Redesigning a minibinder against dephospho-CoA kinase

The target, dephospho-CoA kinase: MTKVVIVGGGVCSGKSTIIAQLQIACKGMDIEFIEVGDAGEIAGEMARLLGADLEEKSMRMSRIVALEEQLADNVPDLYVHMHTAPSRQNQRIRARRQTGDEHWNHKRLMELDLYQRAVIPQLCLKHGTRYMPVTFDRGVSLADFLPELLNLLK

The starting minibinder: GRLDEEEFRKYVDPDMSEDDVEALYMVYINLYEEADSFSPEVIREKAYEYVRIEGLPPSEADLLLRLL

Computed backbone of the complex, before any changes:
């Protein structure tokens, strides 16, 4: 039976890089790695909400609730939560110079990170998804967490 | 007064990386702006939480609290 692993985290947290490494390391195993889908949209809506007026906040909150309900219908086996330092995210955002990134700053990244660390484990518990926080700051590599990841999928 | 980054660097370990100094200074600015809105106990909790999220040693929170 195929195991489904979601890799989530904040903007520019390194999700795509880790997924590429995991796909190579787990080649031939029946594991599907998905970069943040509806959970990433929830985090994105919360970030936009922090910069929005009151009417827009209400509308965005309704979208977040709808996205959470869609997630409940397609429960992954494991959620890998990238705990990337907000200062590192900020550096990567500024280096990529992408249109639309102007609303990001260190304070907003910190606030969103705090919110995600509080909420995502609760969503995982609610839906029976295993939760694995991972820190890649300061030299931590895939080899440091891969054995735990594979054990959680057993 | 709030320290600017040049003055702030005088209190920081000279061996700390530029990335870590920048991160710590941004935490300092956040805490300084919040200091009037929360009790000292809450600011202390925030200092440790923010420093931890940045992946910095807890002793940096003690430094920041002395500079506030």
């Amino acid at each position: 039976m195929t195991k489904v692993v979601i890799v989530g985290g904040g903007v520019c947290s390194g999700k795509s890089t880790i997924i590429a490494q995991l796909q190579i390391a787990c080649k031939g195993m029946d594991i599907e790695f998905i970069e943040v889908g509806d959970a990433g949209e929830i985090a994105g809506e919360m970030a936009r909400l922090l910069g929005a007026d009151l009417e827009e906040k209400s509308m965005r909150m309704s979208r977040i609730v709808a996205l959470e309900e869609q997630l409940a219908d397609n429960v992954p086996d494991l959620y890998v939560h990238m705990h990337t330092a907000p200062s590192r995210q900020n550096q990567r955002i500024r280096a990529r110079r992408q249109t639309g990134d102007e609303h990001w700053n260190h304070k907003r990244l910190m606030e969103l990170d705090l919110y995600q660390r509080a909420v995502i484990p609760q969503l995982c518990l609610k839906h029976g998804t295993r939760y694995m926080p991972v820190t890649f700051d300061r030299g931590v590599s895939l080899a440091d967490f891969l054995p735990e990841l594979l054990n959680l999928l057993k | 007064g709030r320290l600017d980054e040049e003055e702030f660097r005088k209190y920081v370990d000279p061996d700390m990386s530029e990335d870590d100094v920048e991160a710590l200074y941004m935490v300092y600015i956040n805490l300084y702006e919040e200091a009037d809105s929360f009790s000292p106990e809450v600011i202390r909790e925030k200092a440790y939480e923010y420093v931890r999220i940045e992946g910095l040693p807890p002793s940096e929170a003690d430094l920041l609290l002395r500079l506030l």

All structures and binding outcomes here were predicted by computer rather than measured.

The first mutant combined Ala35Ile, Tyr50Trp and Glu60Ala in the binder. Tyr50, on the third helix, had rested against target Met110 and Leu114, while the other two had no lasting contacts. Edited this way, the binder was predicted to bind about as strongly as before, so the starting design remained the parent sequence. Trp50 covered the same two residues, suggesting that either aromatic ring suited this greasy patch.

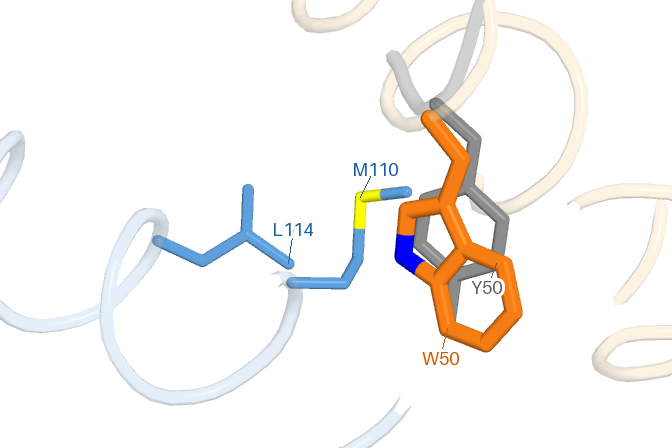
Tyr50Trp beside target Met110 and Leu114, with the old side chain in gray, the new one in orange and target residues in blue. Each close-up shows one of several predicted models, with close polar atoms joined by dashes; only those that persist from model to model count as bonds in the text.

Next came Tyr25His, Glu49Asp and Tyr50Trp. Glu49 had leaned on target Leu114, sharing it with Tyr50, and Tyr25 had no regular partner on the target. Checked in silico, this looked like a major downgrade, with no reliable binding pose. Since Trp50 had already been tolerated, suspicion fell on the other two substitutions.

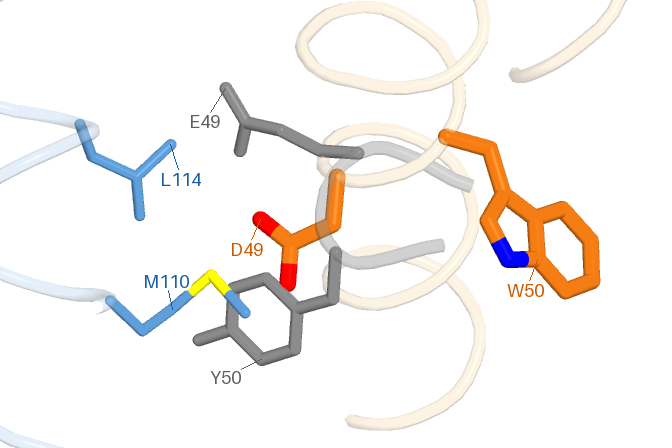
Tyr50Trp and Glu49Asp overlaid on the parent's pose, near target Met110 and Leu114.

Glu45Arg, Ile53Lys and Glu54Phe all altered the third helix. Glu45 was clear of the target, but Ile53 had nestled among target Pro86, Met110, Leu114 and Arg117. Glu54 had touched target Met110 and hydrogen-bonded to His106 and to Ser87, including its backbone. The mutant was expected to bind far more weakly than the parent sequence, and no convincing complex emerged. Lysine probably brought an unwelcome charge into a largely oily site, and phenylalanine could not replace glutamate's hydrogen bonds.

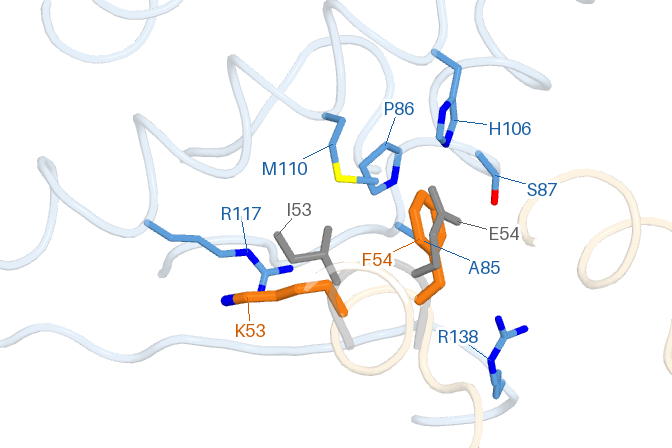
Glu54Phe and Ile53Lys overlaid on the parent's pose, near target Pro86, Ser87, His106, Met110 and Arg117.

Another mutant carried Glu6Asp, Met26Leu and Glu49Asp. Met26, on the second helix, had lain against target His106, Glu49 against target Leu114, and Glu6 away from the interface. Against the parent sequence, it was predicted to bind tighter, and it became the new parent. Leu26 and Asp49 kept the same partners. Binder Asn30 gained contact with target Met110, while binder Glu54 traded Met110 for Pro86. The fit may have become snugger, though no single substitution could be credited.

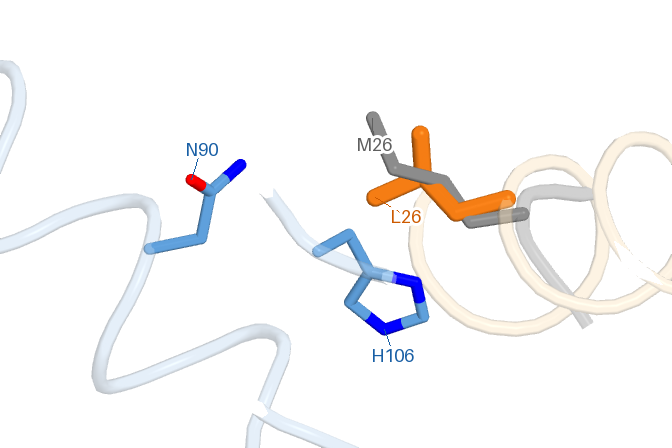
Met26Leu beside target Asn90 and His106.

Tyr25His and Tyr50Trp were then paired. As before, Tyr25 had no steady partner and Tyr50 lay on target Met110 and Leu114. With these substitutions, predicted binding was much weaker and the pose was uncertain. His25 was now the likeliest culprit, having appeared in two such mutants. The contacts did not explain why, though Tyr25 may have supported the binder's own fold.

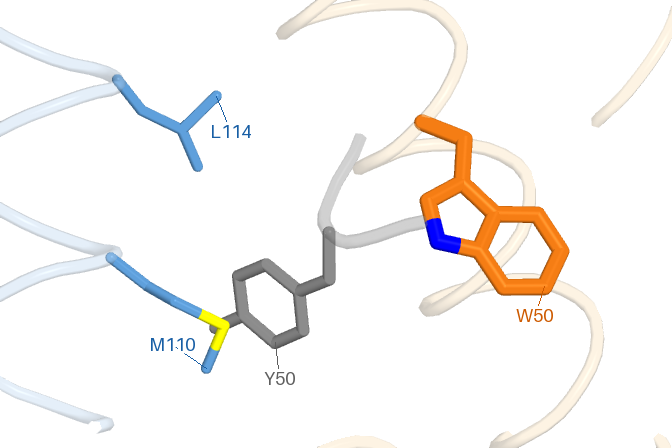
Tyr50Trp overlaid on the parent's pose, near target Met110 and Leu114.

Asp19Tyr came with Ile53Gln. Asp19 had touched target Arg88 and hydrogen-bonded to Gln91, and Ile53 had filled its site by target Pro86, Met110 and Leu114. In silico, the pair looked like a steep downgrade, with no dependable pose. Tyrosine removed a negative charge beside an arginine, and glutamine put a polar amide among nonpolar side chains. Either could have been costly.

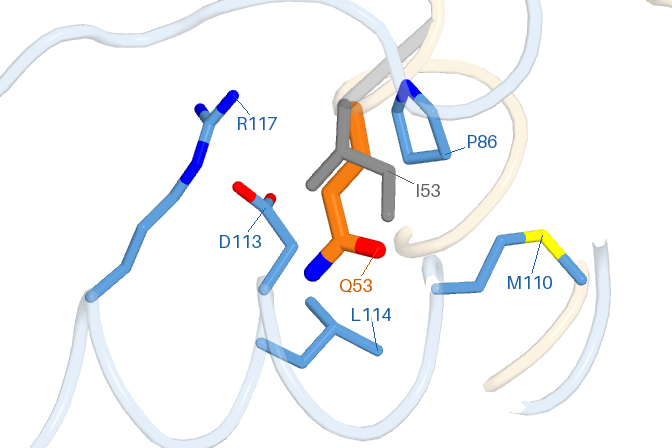
Ile53Gln overlaid on the parent's pose, near target Pro86, Met110, Leu114 and Arg117.

The next substitutions were Ala23Ser, Glu34Asp and Glu54Asp. Ala23 had grazed target Ser87, Glu34 had formed a salt bridge with target Lys107 close to Glu111, and Glu54 had bonded to target Ser87 and His106. The computed binding fell well short of the parent's. Yet both aspartates kept those bonds, and Ser23 added one to target Ser87. Asp54 lost touch with target Pro86, and binder Val27 replaced Asn30 against target Met110. Shorter acids may have strained the fit, but the contacts hardly explained so large a drop.

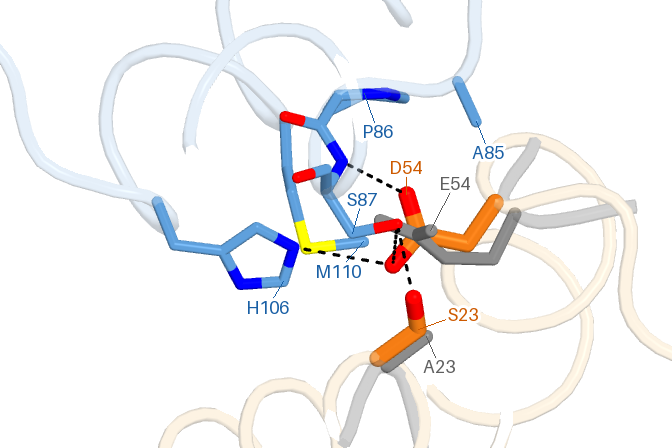
Glu54Asp and Ala23Ser near target Pro86, Ser87, His106 and Met110.

Lys10Ala, Leu26Tyr and Arg44Glu followed. Of the three old residues, only Leu26 had a steady contact, with target His106. Set against the parent sequence, this mutant was predicted to bind far more weakly. Tyr26 still met the histidine, so no lost contact accounted for it. The ring may have been too bulky, or removing two positive charges may have unsettled an already acidic binder.

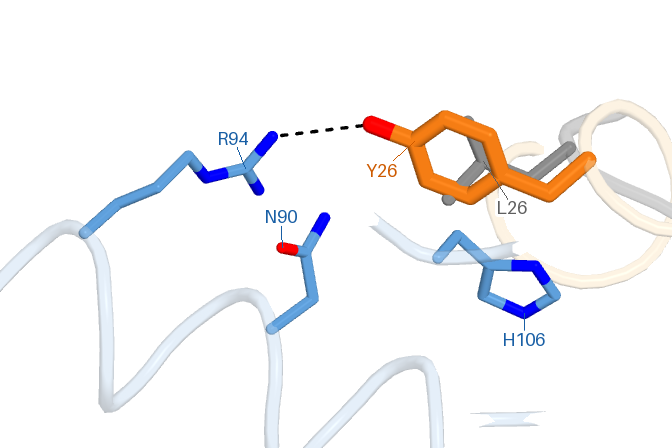
Leu26Tyr near target Asn90, Arg94 and His106.

Leu26Phe, Glu34Leu and Ile53Met changed the residues facing target His106, Lys107 and the Pro86 to Leu114 patch, respectively. So edited, the binder was expected to bind much less strongly, and it found no trustworthy pose. Leucine could not form the salt bridge, position 26 again held a ring, and flexible methionine may have fitted less well than branched isoleucine.

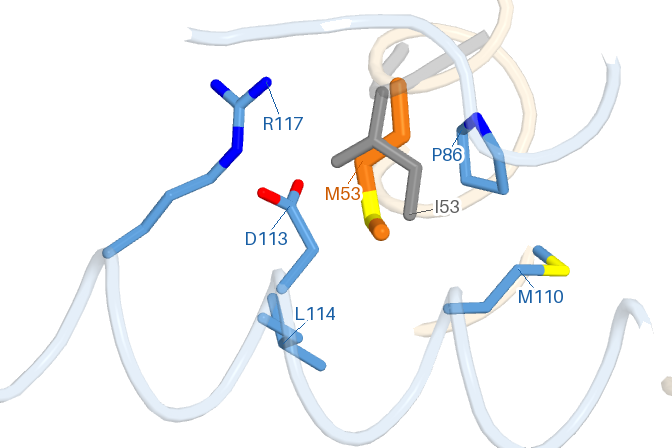
Ile53Met near target Pro86, Met110, Leu114 and Arg117.

Asp19Tyr, Leu26Ser and Ile53Asp were tried together. Asp19 had engaged target Arg88 and Gln91, Leu26 target His106, and Ile53 the nonpolar patch around target Met110. The calculation suggested a severe downgrade and left the pose unresolved. Burying aspartate's charge was a plausible cause, and with two such drastic companions, the serine could not be judged.

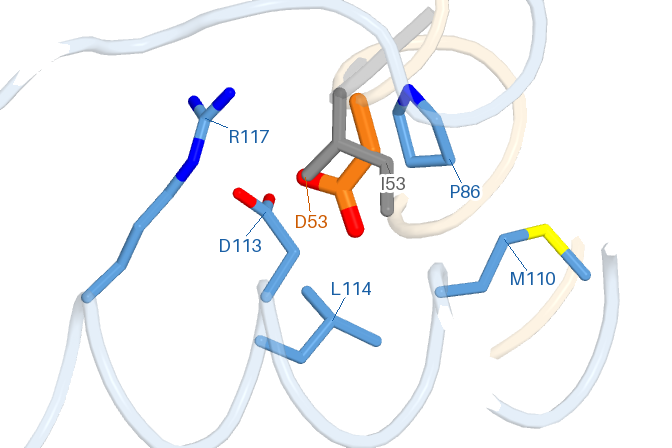
Ile53Asp overlaid on the parent's pose, near target Pro86, Met110, Asp113, Leu114 and Arg117.

Then came Glu22Asp, Leu26Tyr and Glu54Gln. Glu22 had hydrogen-bonded to target Gln91, while Leu26 and Glu54 shared target His106, with Glu54 also holding Ser87. Binding was predicted to be far weaker than the parent's, with no clear pose. Glutamine has glutamate's length but swaps an accepting oxygen for a donor group, which may have spoiled the hydrogen bonds. The other two substitutions could also have contributed.

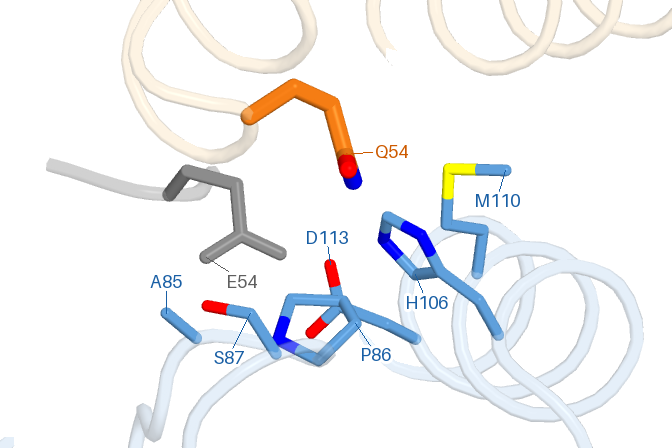
Glu54Gln near target Pro86, Ser87, His106 and Met110.

Ala23Ser, Leu26Ile and Glu54Ala replaced three residues gathered around target Ser87 and His106. Ala23 had brushed the serine, Leu26 had touched the histidine, and Glu54 had bonded to both. This mutant trailed the parent sequence badly in predicted binding and lacked a credible pose. Alanine has no side-chain hydrogen bonds to offer, which seemed the simplest explanation.

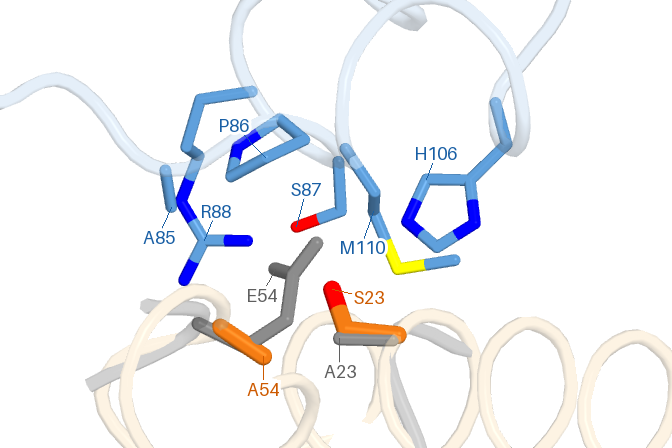
Glu54Ala and Ala23Ser overlaid on the parent's pose, near target Pro86, Ser87, Arg88 and His106.

Leu26Tyr and Glu54Phe put aromatic rings in place of two neighbors of target His106, one nonpolar and one hydrogen-bonded. With this pair, the binder was modelled to bind far less strongly and did not settle on the target. The rings probably crowded the histidine while depriving it and target Ser87 of a polar partner.

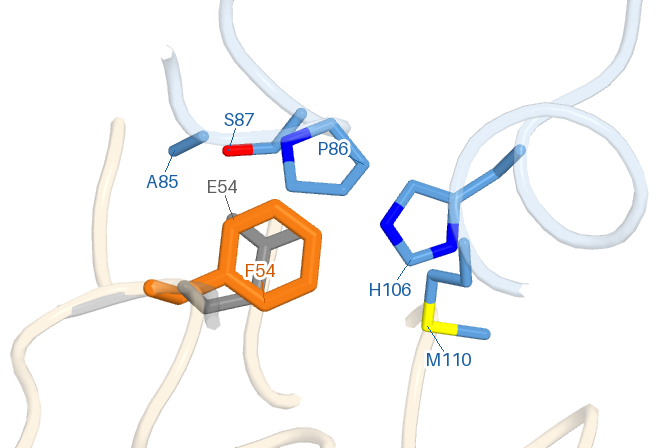
Glu54Phe overlaid on the parent's pose, near target Pro86, Ser87, His106 and Met110.

The next mutant held Asp19Asn, Glu22Leu and Tyr50Gln. Both acids had hydrogen-bonded to target Gln91, Asp19 had also touched Arg88, and Tyr50 had spanned target Met110 and Leu114. Checked in silico, it looked like a downgrade, though a milder one. Asn19 kept only the Gln91 bond, Leu22 made no lasting contact, and Gln50 reached only Met110. Binder Asp49 let go of target Leu114, Asn30 left Met110, and Glu54 moved from Pro86 to Met110. Losing an aromatic ring and two charges may have loosened the whole interface.

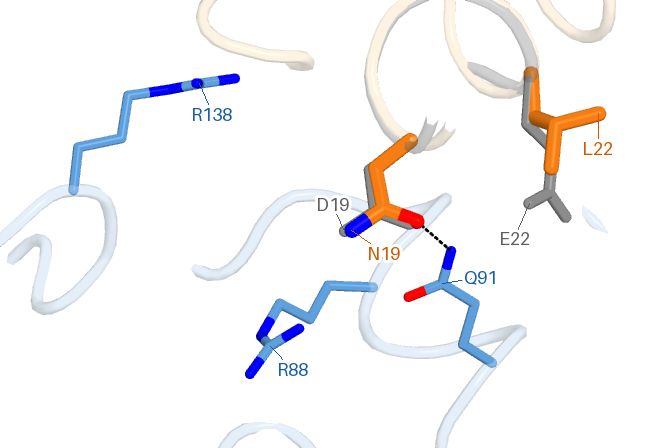
Asp19Asn and Glu22Leu near target Arg88, Gln91 and Arg138.

Tyr50Arg and Glu54Phe replaced the ring on target Met110 and Leu114 and the acid bonded to target Ser87 and His106. The mutant was expected to bind far more weakly than the parent sequence, and its placement was unreliable. Both substitutions seemed mismatched, with a charge facing a greasy surface and a greasy ring facing polar groups.

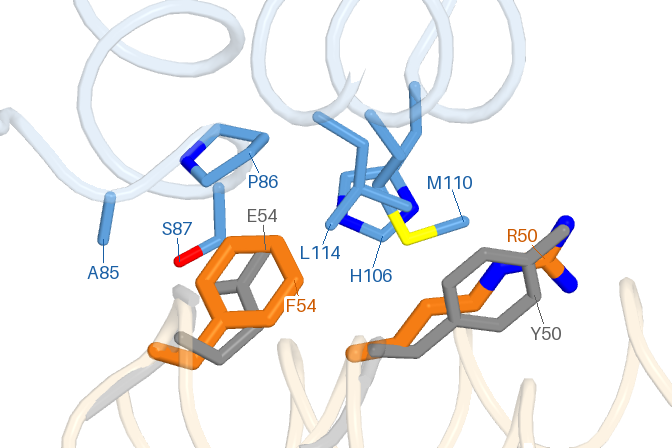
Glu54Phe and Tyr50Arg overlaid on the parent's pose, near target Ser87, His106, Met110 and Leu114.

Leu26Arg and Glu34Lys came next. Leu26 had rested on target His106, and Glu34 had paired with target Lys107 while lying near Glu111. Compared with the parent sequence, predicted binding was much weaker, with no firm pose. Lys34 might have suited target Glu111, but it presumably turned attraction to Lys107 into repulsion, and Arg26 added bulk and positive charge nearby.

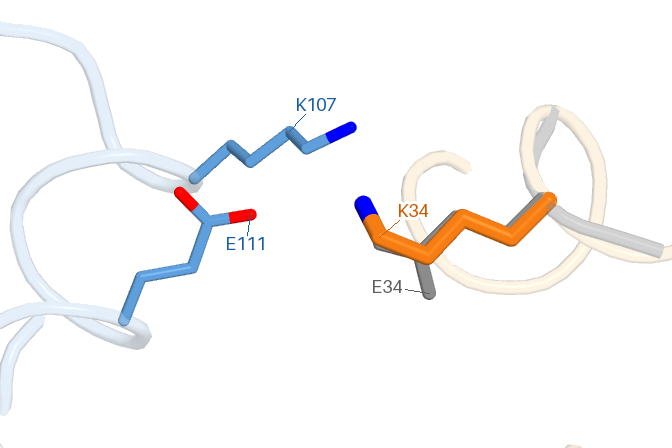
Glu34Lys overlaid on the parent's pose, near target Lys107 and Glu111.

Ala35Ile, Phe38Val and Tyr50Trp were then combined. Neither Ala35 nor the loop residue Phe38 had steadily touched the target, while Tyr50 lay on target Met110 and Leu114. Edited this way, the binder was predicted to bind more strongly, and it became the parent sequence. Trp50 now touched only Met110, but binder Glu34 pressed against target Lys107 and binder Lys46 gained a salt bridge with target Glu111. Ile35 and Trp50 had brought no gain in the first mutant, so Val38 or the inherited substitutions may have helped the helices settle differently.

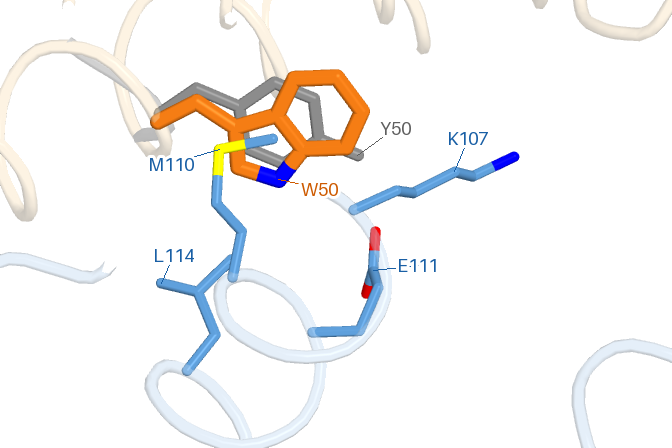
Tyr50Trp near target Lys107, Met110, Glu111 and Leu114.

Ala23Thr, Trp50Phe and Ile53Tyr followed. Ala23 had skimmed target Ser87 and His106, Trp50 had covered target Met110, and Ile53 had touched target Pro86, Met110, Asp113, Leu114 and Arg117. In silico, this was a heavy downgrade without a believable pose. Tyrosine was probably too large for such an enclosed site, though the other two substitutions could not be cleared.

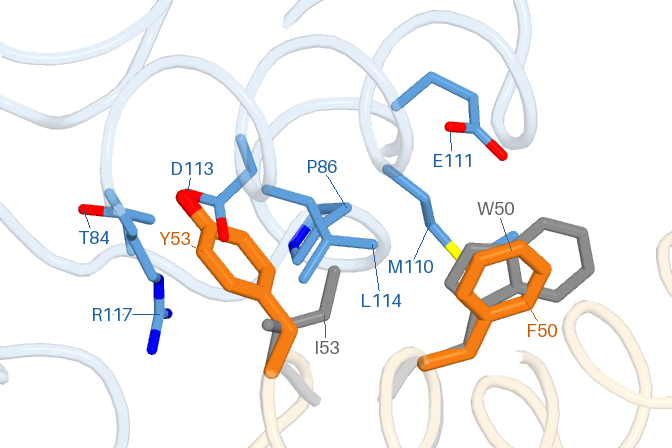
Ile53Tyr and Trp50Phe overlaid on the parent's pose, near target Pro86, Met110, Leu114 and Arg117.

Leu26Ser was paired with Glu60Ala. Leu26 had lain against target His106, and Glu60, on the fourth helix, had no steady contact. The mutant was expected to bind more strongly than the parent sequence and took its place. Ser26 both touched and hydrogen-bonded to the histidine, while binder Asn30 gave up its own bond to it. Trp50 gained contact with target Lys107, and binder Glu22 lost its links to target Gln91 and Arg94. A small hydroxyl plausibly suited the histidine, though Ala60 may have shared the credit.

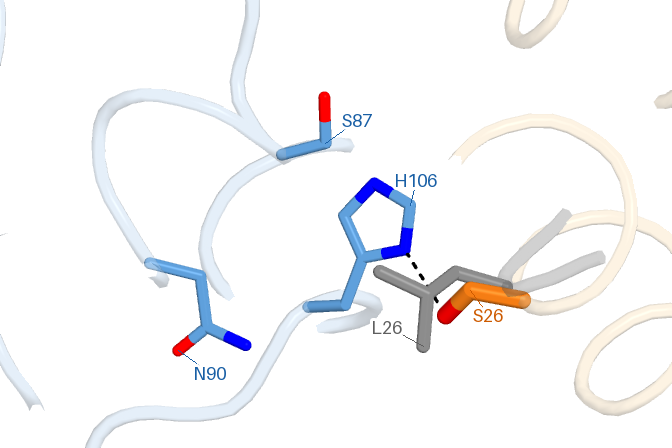
Leu26Ser near target Ser87, Asn90 and His106.

That mutant was the best overall, with a confidently modelled interface and far stronger predicted binding than the start. It carried Glu6Asp, Met26Ser, Ala35Ile, Phe38Val, Glu49Asp, Tyr50Trp and Glu60Ala.

Its sequence: GRLDEDEFRKYVDPDMSEDDVEALYSVYINLYEEIDSVSPEVIREKAYDWVRIEGLPPSAADLLLRLL

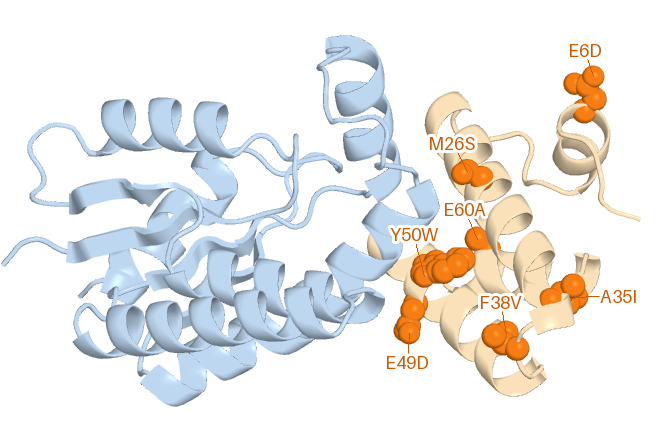
The final complex, with the target in pale blue, the binder in pale orange and side chains that differ from the start as orange spheres.

For this target, the predictions favored a nonpolar center ringed by polar partners. Binder Ile53 filled the site formed by target Pro86, Met110 and Leu114, and Glu54 hydrogen-bonded to target Ser87 and His106. Every mutant that replaced either fared far worse, although always alongside other substitutions. Position 50 did best with tryptophan or tyrosine over target Met110, and position 26 with serine or a modest nonpolar side chain such as leucine against target His106. Around the edge, the favored design paired binder Asp19 with target Arg88, Asp20 with Arg138, Glu34 with Lys107, and Lys46 with Glu111.

The predictions argued against aromatic rings or arginine at binder position 26, charge or extra bulk at 53, even conservative changes at 54, and removing the acids at 19 and 34. They also disfavored histidine in place of Tyr25, a residue that seemed to matter without steadily touching the target.